Designing an antibody Fv against a DUF2642 domain-containing protein

The target is a DUF2642 domain-containing protein from Bacillales: MDDQQQSVEFVSNFDPFVYQTLTSAVGGKIVVQLSNNSVVTGVLKEVVPDHIVVEKNGTPFYVRIQQIIWVSPASHK

The starting Fv, with its heavy chain (HC) and light chain (LC) each numbered sequentially: VH: QVQLQQSGPELVRPGVSVKISCKGSGHALTNVDLHWVRQSHVKSLEWIGVIETGNDVTNYNQRFKGKATMTVDKSSSTAYLELARLTSEDSAIYYCSRDLGPLEIQIAYWGQGTTLTVSS VL: DIMLTQSPLSLPVSLGDQASISCRSSQGKNAFVLLFFLEWYLQKPGQSPKLLIYKASDRFSGVPDRFSGSGSGTDFILKISRVEAEDLGVYYCFQGLHEPLTFGGGTKLEIK

Structure prediction before any mutation:
């Protein structure tokens, strides 16, 4: 049990490579599949260690990274 | 019940502009993706673009950039499609349509269509 | 642009028959995501299209259970288990994932 390391070592709930990859997609339109088998589509506005912000129709959706199954671009470039 | 009521048929000559309206009942145009789609005899359904009514962000099919302009007047709950420099190739039925976000449906509801005839 | 190719273009049936309509996407990349944005519509003569299926397989409210959608990757199928007169018209598939958004060319379901 790693309760003593939660402030520094949230390794189980944070993957720095997923974080870094998502950061590169900021400003782009994305599709996100969540653990409840729902999808969210919108512009990726912000990526922080524990969540992303996806905006659709001016409404921000704060999506916990640990609840993300996958992320894909919404349009070809 | 969601209703999208479009303006009536248009018969115009080439070279003019036309503005088609799409009025949403109640909150039908609040924070939605509103699509414009046309249907012609030669080509089937063609997507023109989408306007996000919550932030007025637009995305156009490249084929219609410079031809089509989409706007929304939130105070009247009415969306508009303006078509410029019309030619006979623009003769079609024009539809507005909207999503249903909670069910993740891209195009759930359609207006009745507006017939545009461009004749020389 | 992603092309959606429907087959057949015309499907003559007798009432009570099973009907199958195919929709194939030209794009194989990210095809696993496409199913979440694959929709089917029926357009009856003189009417606007009406939604039948979304997310490739989910029936919209009020759509009878004789309609079923399936598929994965680039290949999608709409089935009607027992065709009724009210089912006649033109069926379109649609992808809402990649701009420009595109429709299939249509499949006309008609009486033999």
């Amino acid at each position: 049990m790693d309760d003593q390391q939660q402030s520094v070592e949230f390794v189980s709930n944070f993957d720095p490579f997923v974080y870094q990859t998502l950061t590169s997609a900021v400003g782009g339109k994305i599709v996100v599949q969540l653990s409840n088998n729902s999808v969210v589509t919108g512009v990726l506005k912000e990526v922080v260690p524990d969540h992303i912000v996806v905006e659709k129709n001016g409404t921000p959706f704060y999506v916990r990274i640990q609840q993300i199954i996958w992320v894909s671009p919404a349009s070809h470039k | 019940q969601v209703q999208l009521q479009q303006s009536g048929p248009e018969l115009v000559r080439p070279g003019v502009s036309v503005k088609i309206s799409c009025k949403g009942s109640g909150h039908a145009l609040t924070n939605v993706d509103l699509h414009w789609v046309r249907q012609s005899h030669v080509k089937s359904l063609e997507w023109i673009g989408v306007i996000e009514t919550g932030n007025d962000v637009t995305n156009y099919n490249q084929r219609f950039k410079g031809k089509a302009t989409m706007t929304v007047d939130k105070s009247s709950s009415t969306a508009y499609l303006e078509l410029a420099r019309l030619t006979s190739e623009d003769s079609a039925i024009y539809y507005c349509s909207r999503d249903l976000g909670p069910l993740e449906i891209q195009i759930a509801y359609w207006g009745q269509g507006t017939t545009l005839t461009v004749s020389s | 642009d992603i092309m959606l190719t429907q087959s057949p273009l015309s499907l003559p049936v007798s009432l009570g028959d099973q009907a199958s309509i195919s929709c194939r996407s030209s794009q194989g990349k990210n095809a696993f995501v496409l199913l979440f944005f694959l929709e089917w519509y029926l357009q009856k003569p003189g009417q606007s299209p009406k939604l039948l299926i979304y997310k490739a397989s989910d029936r919209f409210s009020g759509v009878p259970d004789r309609f079923s959608g399936s598929g994965s990757g680039t290949d999608f199928i709409l089935k009607i288990s027992r065709v009724e007169a009210e089912d006649l018209g033109v069926y379109y598939c649609f992808q809402g994932l990649h701009e420009p958004l595109t429709f299939g060319g249509g499949t006309k379901l008609e009486i033999k």

All structures and binding effects described here are predicted by computation, and none has been measured in a laboratory.

1. What happens when LC F37W enlarges an aromatic side chain in CDR-L1? The modelled interaction gets much weaker. The phenylalanine rests against target V31, a hydrophobic strand residue, whereas the tryptophan candidate cannot be placed reliably on the target. The larger ring may not fit there, though there are no dependable new contacts to confirm this. The starting design stays.

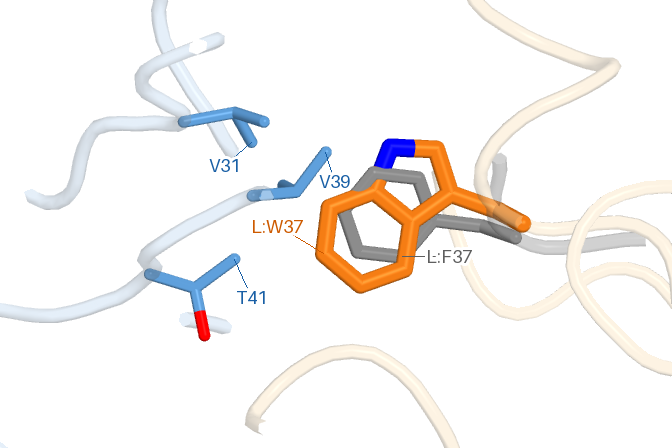
LC F37W beside target V31, V39 and T41, with the old side chain in gray, the new one in orange and target residues in blue. Throughout, dashed lines are the polar contacts of just the one model drawn; the description keeps to bonds found in a majority of the models.

2. Does HC L103Y, in CDR-H3, make a difference? It is predicted to be harmless, with no real gain either. The leucine has no consistent partner on the target at this stage, while the tyrosine lies against target F61. An added aromatic contact evidently need not improve a design, and the leucine is kept.

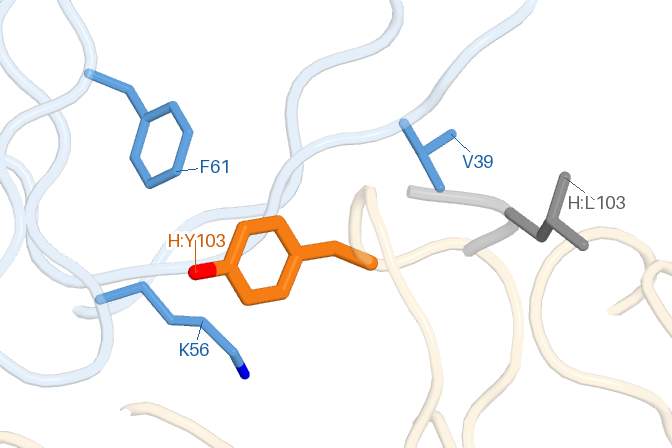
HC L103Y with target V39, K56 and F61, the old binder overlaid on the new pose.

3. How does a candidate fare with both HC G54E in CDR-H2 and LC E99P in CDR-L3? It is far inferior by the score. Beforehand, the HC G54 backbone hydrogen-bonds to target N57, and LC E99 forms a salt bridge with target K29. Afterward, the binding arrangement is uncertain. Losing glycine's flexibility or glutamate's charge could each be responsible, and neither change is kept.

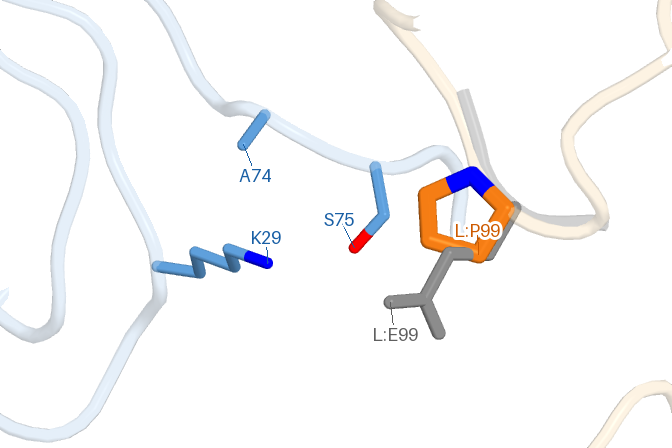
LC E99P with target K29, A74 and S75, the candidate overlaid on the earlier design's pose.

4. What follows from HC D33S, which puts a small hydroxyl side chain in CDR-H1? This is expected to reduce affinity sharply. The aspartate forms a salt bridge with target K56 and a hydrogen bond to target N57, and with serine no trustworthy complex emerges. Serine is shorter and uncharged, so the likely cost is the pairing with the lysine. The change is dropped.

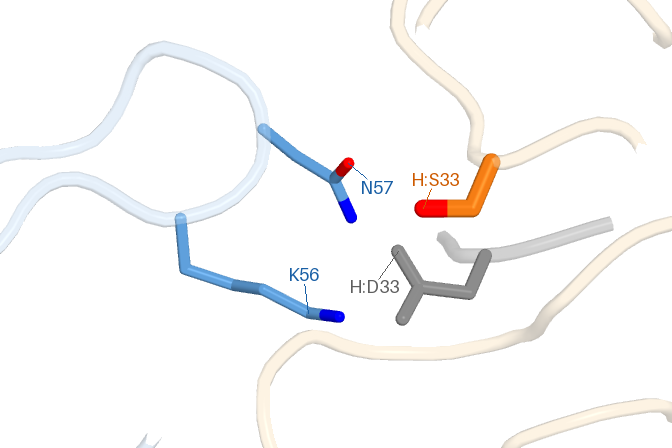
HC D33S with target K56 and N57.

5. And what of a longer polar side chain at the same position, HC D33Q? It too is computed to be highly unfavorable. The aspartate's bonds to target K56 and N57 again give way to an unresolved placement. Since a shorter and a longer neutral residue both fail, the negative charge probably matters, perhaps along with aspartate's exact reach. HC D33 remains.

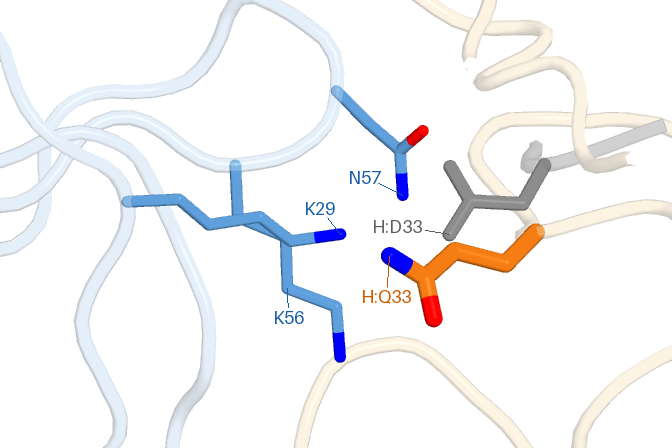
HC D33Q with target K29, K56 and N57.

6. What does HC E52N do, exchanging an acid in CDR-H2 for a shorter amide? The modelled interaction gets stronger, and this becomes the best design so far. The glutamate lies against target N57 and bonds to its backbone, while the asparagine hydrogen-bonds to target T59, and the Fv shifts. HC V32, T53 and G54 lose their backbone hydrogen bonds to target N57. In return, HC D33 and V57 settle against that residue, and HC N55 bonds to the backbone of target G58. The benefit may come from this whole rearrangement around the target loop as much as from the asparagine's own bond.

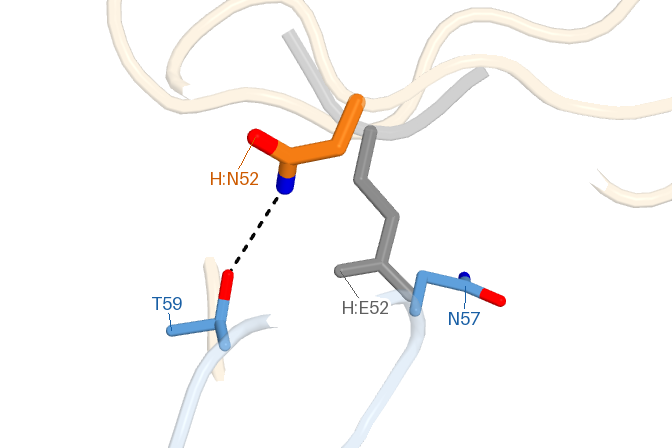
HC E52N with target N57 and T59, the old binder overlaid on the new pose.

7. What comes of adding LC A31P in CDR-L1 together with LC H98I in CDR-L3? The pair is predicted to be helpful, and both are carried forward. Neither alanine nor proline at LC 31 holds a steady contact here. In the shifted complex, LC H98 touches target A74 and H76 and bonds to the A74 backbone; isoleucine keeps only the nonpolar contact with A74. Nearby, LC N30 gains hydrogen bonds to target S72 and the backbone of target P73, and LC L97 meets target A74. Proline may steady its loop, or isoleucine may suit the alanine better, but the credit cannot be divided.

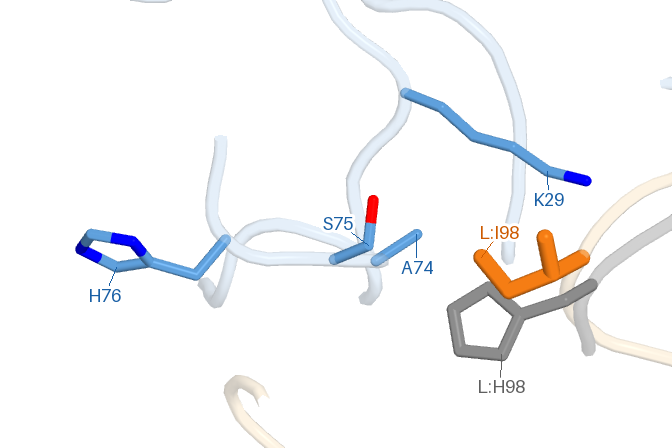
LC H98I with target K29, A74, S75 and H76.

8. How does an aromatic ring do in CDR-H2, as HC N52Y? The candidate is far inferior by the score to the best design so far. Tyrosine still touches target T59 but lacks asparagine's hydrogen bond to it. HC N55 also loses its close fit against target G58, and a new contact between HC L103 and target S38 does not compensate. The site seems to prefer a compact polar group, so asparagine stays.

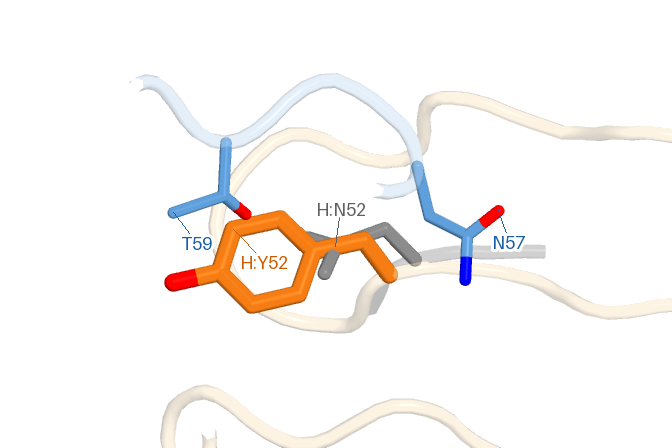
HC N52Y with target N57 and T59.

9. What if the CDR-L1 phenylalanine tested earlier is made smaller, with LC F37V? The change is computed to be unfavorable and is set aside. The ring by now spans target V31, V39 and T41, while valine only grazes T41, although LC L97 gains a contact with target V31. Taken with the tryptophan result, this suggests that phenylalanine is about the size this strand surface accommodates.

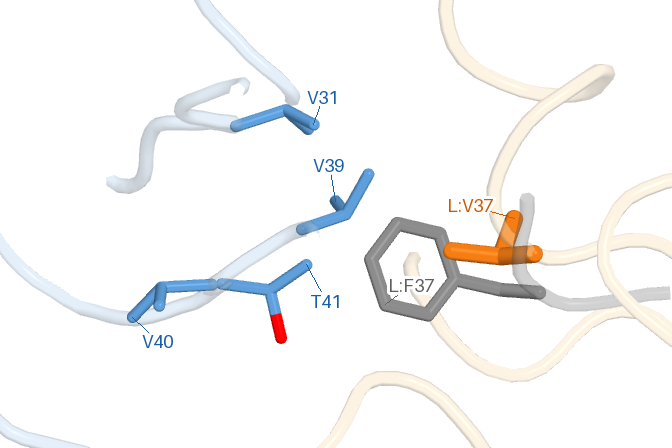
LC F37V with target V31, V39, V40 and T41.

10. Back in CDR-H2, what is the effect of a ring with no hydroxyl, HC N52F? It is predicted to be very harmful and is not adopted. Phenylalanine cannot supply asparagine's hydrogen bond to target T59, and the Fv finds no convincing position. Glutamate, tyrosine and phenylalanine all trail asparagine, which is consistent with a need for a short, neutral hydrogen-bonding side chain.

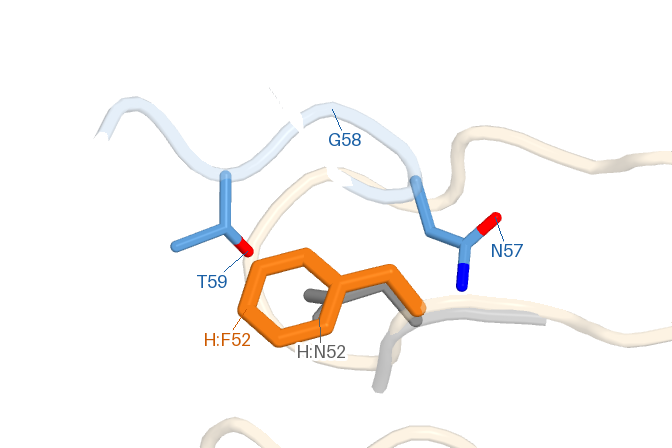
HC N52F with target N57, G58 and T59, the candidate overlaid on the earlier design's pose.

11. What results from two conservative changes, HC N55D in CDR-H2 and LC N30S in CDR-L1? Together they are expected to reduce affinity greatly. HC N55 sits against target G58 and bonds to its backbone, while LC N30 bonds to target S72 and the P73 backbone. The new complex is too uncertain for its contacts to be read. Aspartate lacks the amide's hydrogen-bond donor and serine has less reach, so either could be at fault. Both asparagines stay.

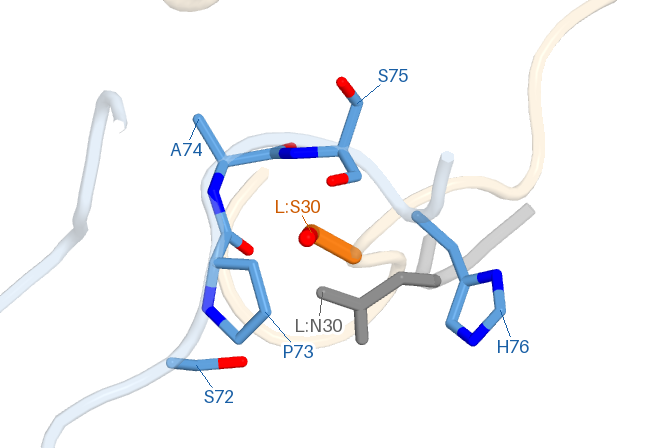
LC N30S with target S72, P73, A74, S75 and H76, the candidate overlaid on the earlier design's pose.

12. What does another proline in CDR-L1, LC K29P, bring? It is expected to enhance affinity, and it joins the best design so far. The lysine leans on target H76, whereas proline only brushes target A74 and H76. The gains lie with its neighbors: LC G28 forms a backbone-to-backbone hydrogen bond with target H76, and LC N30 does likewise with target A74 while nestling against it. LC F32 loses contact with target W70. Proline plausibly holds the loop in a shape that lets the two backbones pair.

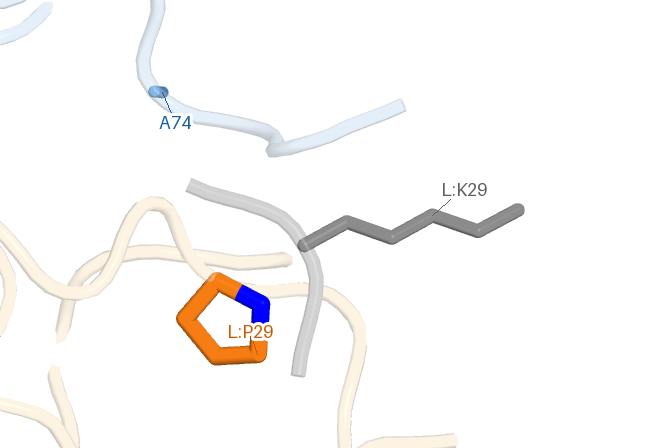
LC K29P with target A74, the old binder overlaid on the new pose.

13. How do LC N30W in CDR-L1 and LC L97M in CDR-L3 fare together? The modelled interaction becomes far weaker, and both are discarded. Tryptophan lies against target W70, S72 and A74 and still bonds to S72, but asparagine's bonds to the backbone of target P73 and A74 disappear. LC L97 touches target T41 and A74 and bonds through its backbone to target K29, while methionine merely skims T41. LC G28 and P31 also lose their hold on target H76, as LC I98 does on target A74. A new hydrogen bond from HC Q106 to target K56 and a salt bridge from LC E99 to target K29 do not make up the difference. Disrupted backbone pairing is a likely cause, but this candidate cannot separate the two changes.

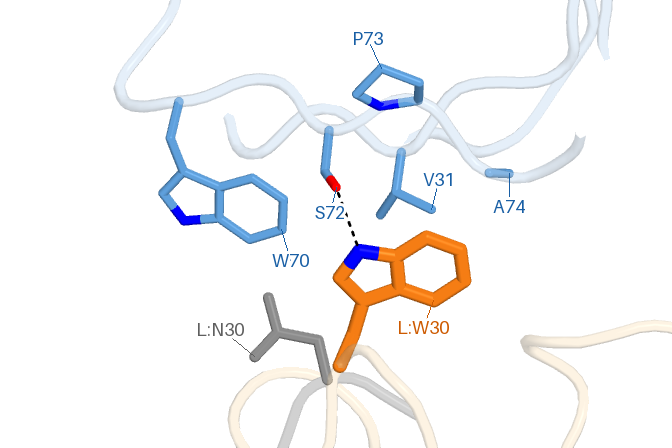
LC N30W with target V31, W70, S72, P73 and A74, the old binder overlaid on the new pose.

14. What about LC N30L alone, similar in size but nonpolar? It is computed to be strongly unfavorable. Leucine touches target P73 and A74 but makes none of asparagine's hydrogen bonds to target S72, P73 and A74. LC G28 and P31 lose their contacts with target H76, and LC V33 leaves target V31. With the position now isolated, the amide appears to anchor the surrounding loop, and it is retained.

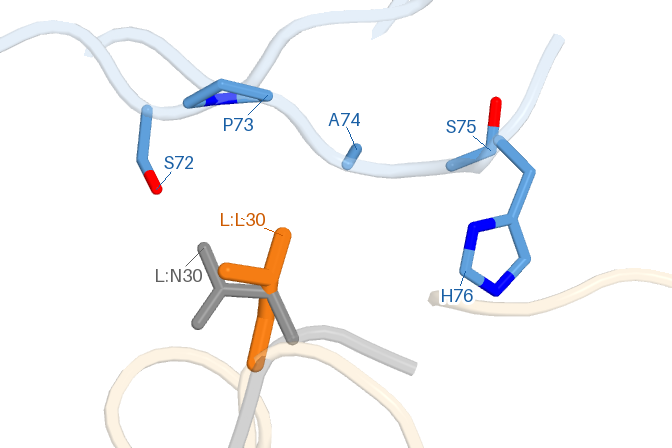
LC N30L with target S72, P73, A74, S75 and H76.

15. What happens when LC G28E and LC P31L alter CDR-L1 on either side of that asparagine? The pair is predicted to be severely harmful and is left out. Glycine's backbone bond to target H76 gives way to a glancing touch from glutamate, and proline's contact with H76 to a faint one between leucine and target A74. LC N30, though unchanged, loses its hydrogen bonds to target S72, P73 and A74. Glycine permits unusual backbone angles and proline restricts them, so either change may distort the loop.

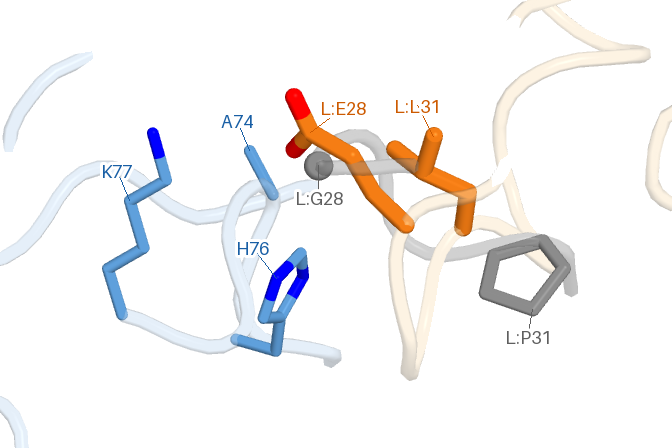
LC G28E and LC P31L with target A74, H76 and K77.

The best design overall is candidate 12, which carries HC E52N with LC K29P, A31P and H98I. It is far superior to the start by the score, and its interface is predicted with confidence.

Its sequence: VH: QVQLQQSGPELVRPGVSVKISCKGSGHALTNVDLHWVRQSHVKSLEWIGVINTGNDVTNYNQRFKGKATMTVDKSSSTAYLELARLTSEDSAIYYCSRDLGPLEIQIAYWGQGTTLTVSS VL: DIMLTQSPLSLPVSLGDQASISCRSSQGPNPFVLLFFLEWYLQKPGQSPKLLIYKASDRFSGVPDRFSGSGSGTDFILKISRVEAEDLGVYYCFQGLIEPLTFGGGTKLEIK

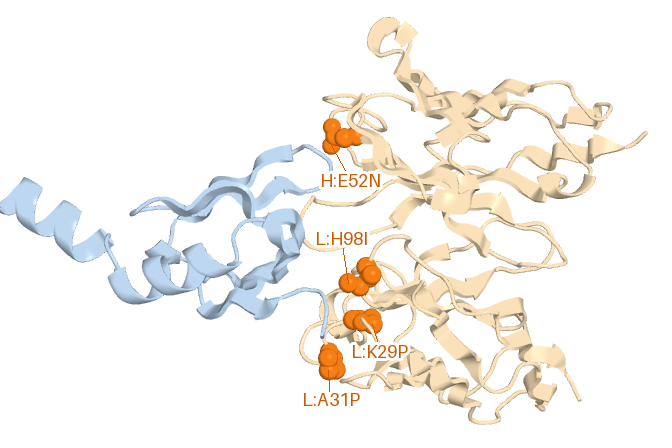
The whole final complex, with the target in pale blue, the binder in pale orange and side chains that differ from the start as orange spheres.

So what does this target want from a binder? Around target K56 to T59, the predictions favor charge pairing and compact polar groups: HC D33 and D99 meet target K56, while HC N52, N55 and N59 hydrogen-bond to target T59, G58 and N57, respectively. On the strands they favor hydrophobic cover, with LC V33, F36 and F37 over target V31, V39, T41 and W70, and HC P102 and L103 against target F61. Along target S72 to H76, they favor asparagine at LC 30 in a loop with LC G28, P29 and P31, while LC L97 and I98 flank target A74. They argue against serine or glutamine at HC 33, aromatic rings at HC 52, a larger or much smaller side chain at LC 37, a nonpolar one at LC 30, and changes that pull the CDR-L1 backbone away from the target's.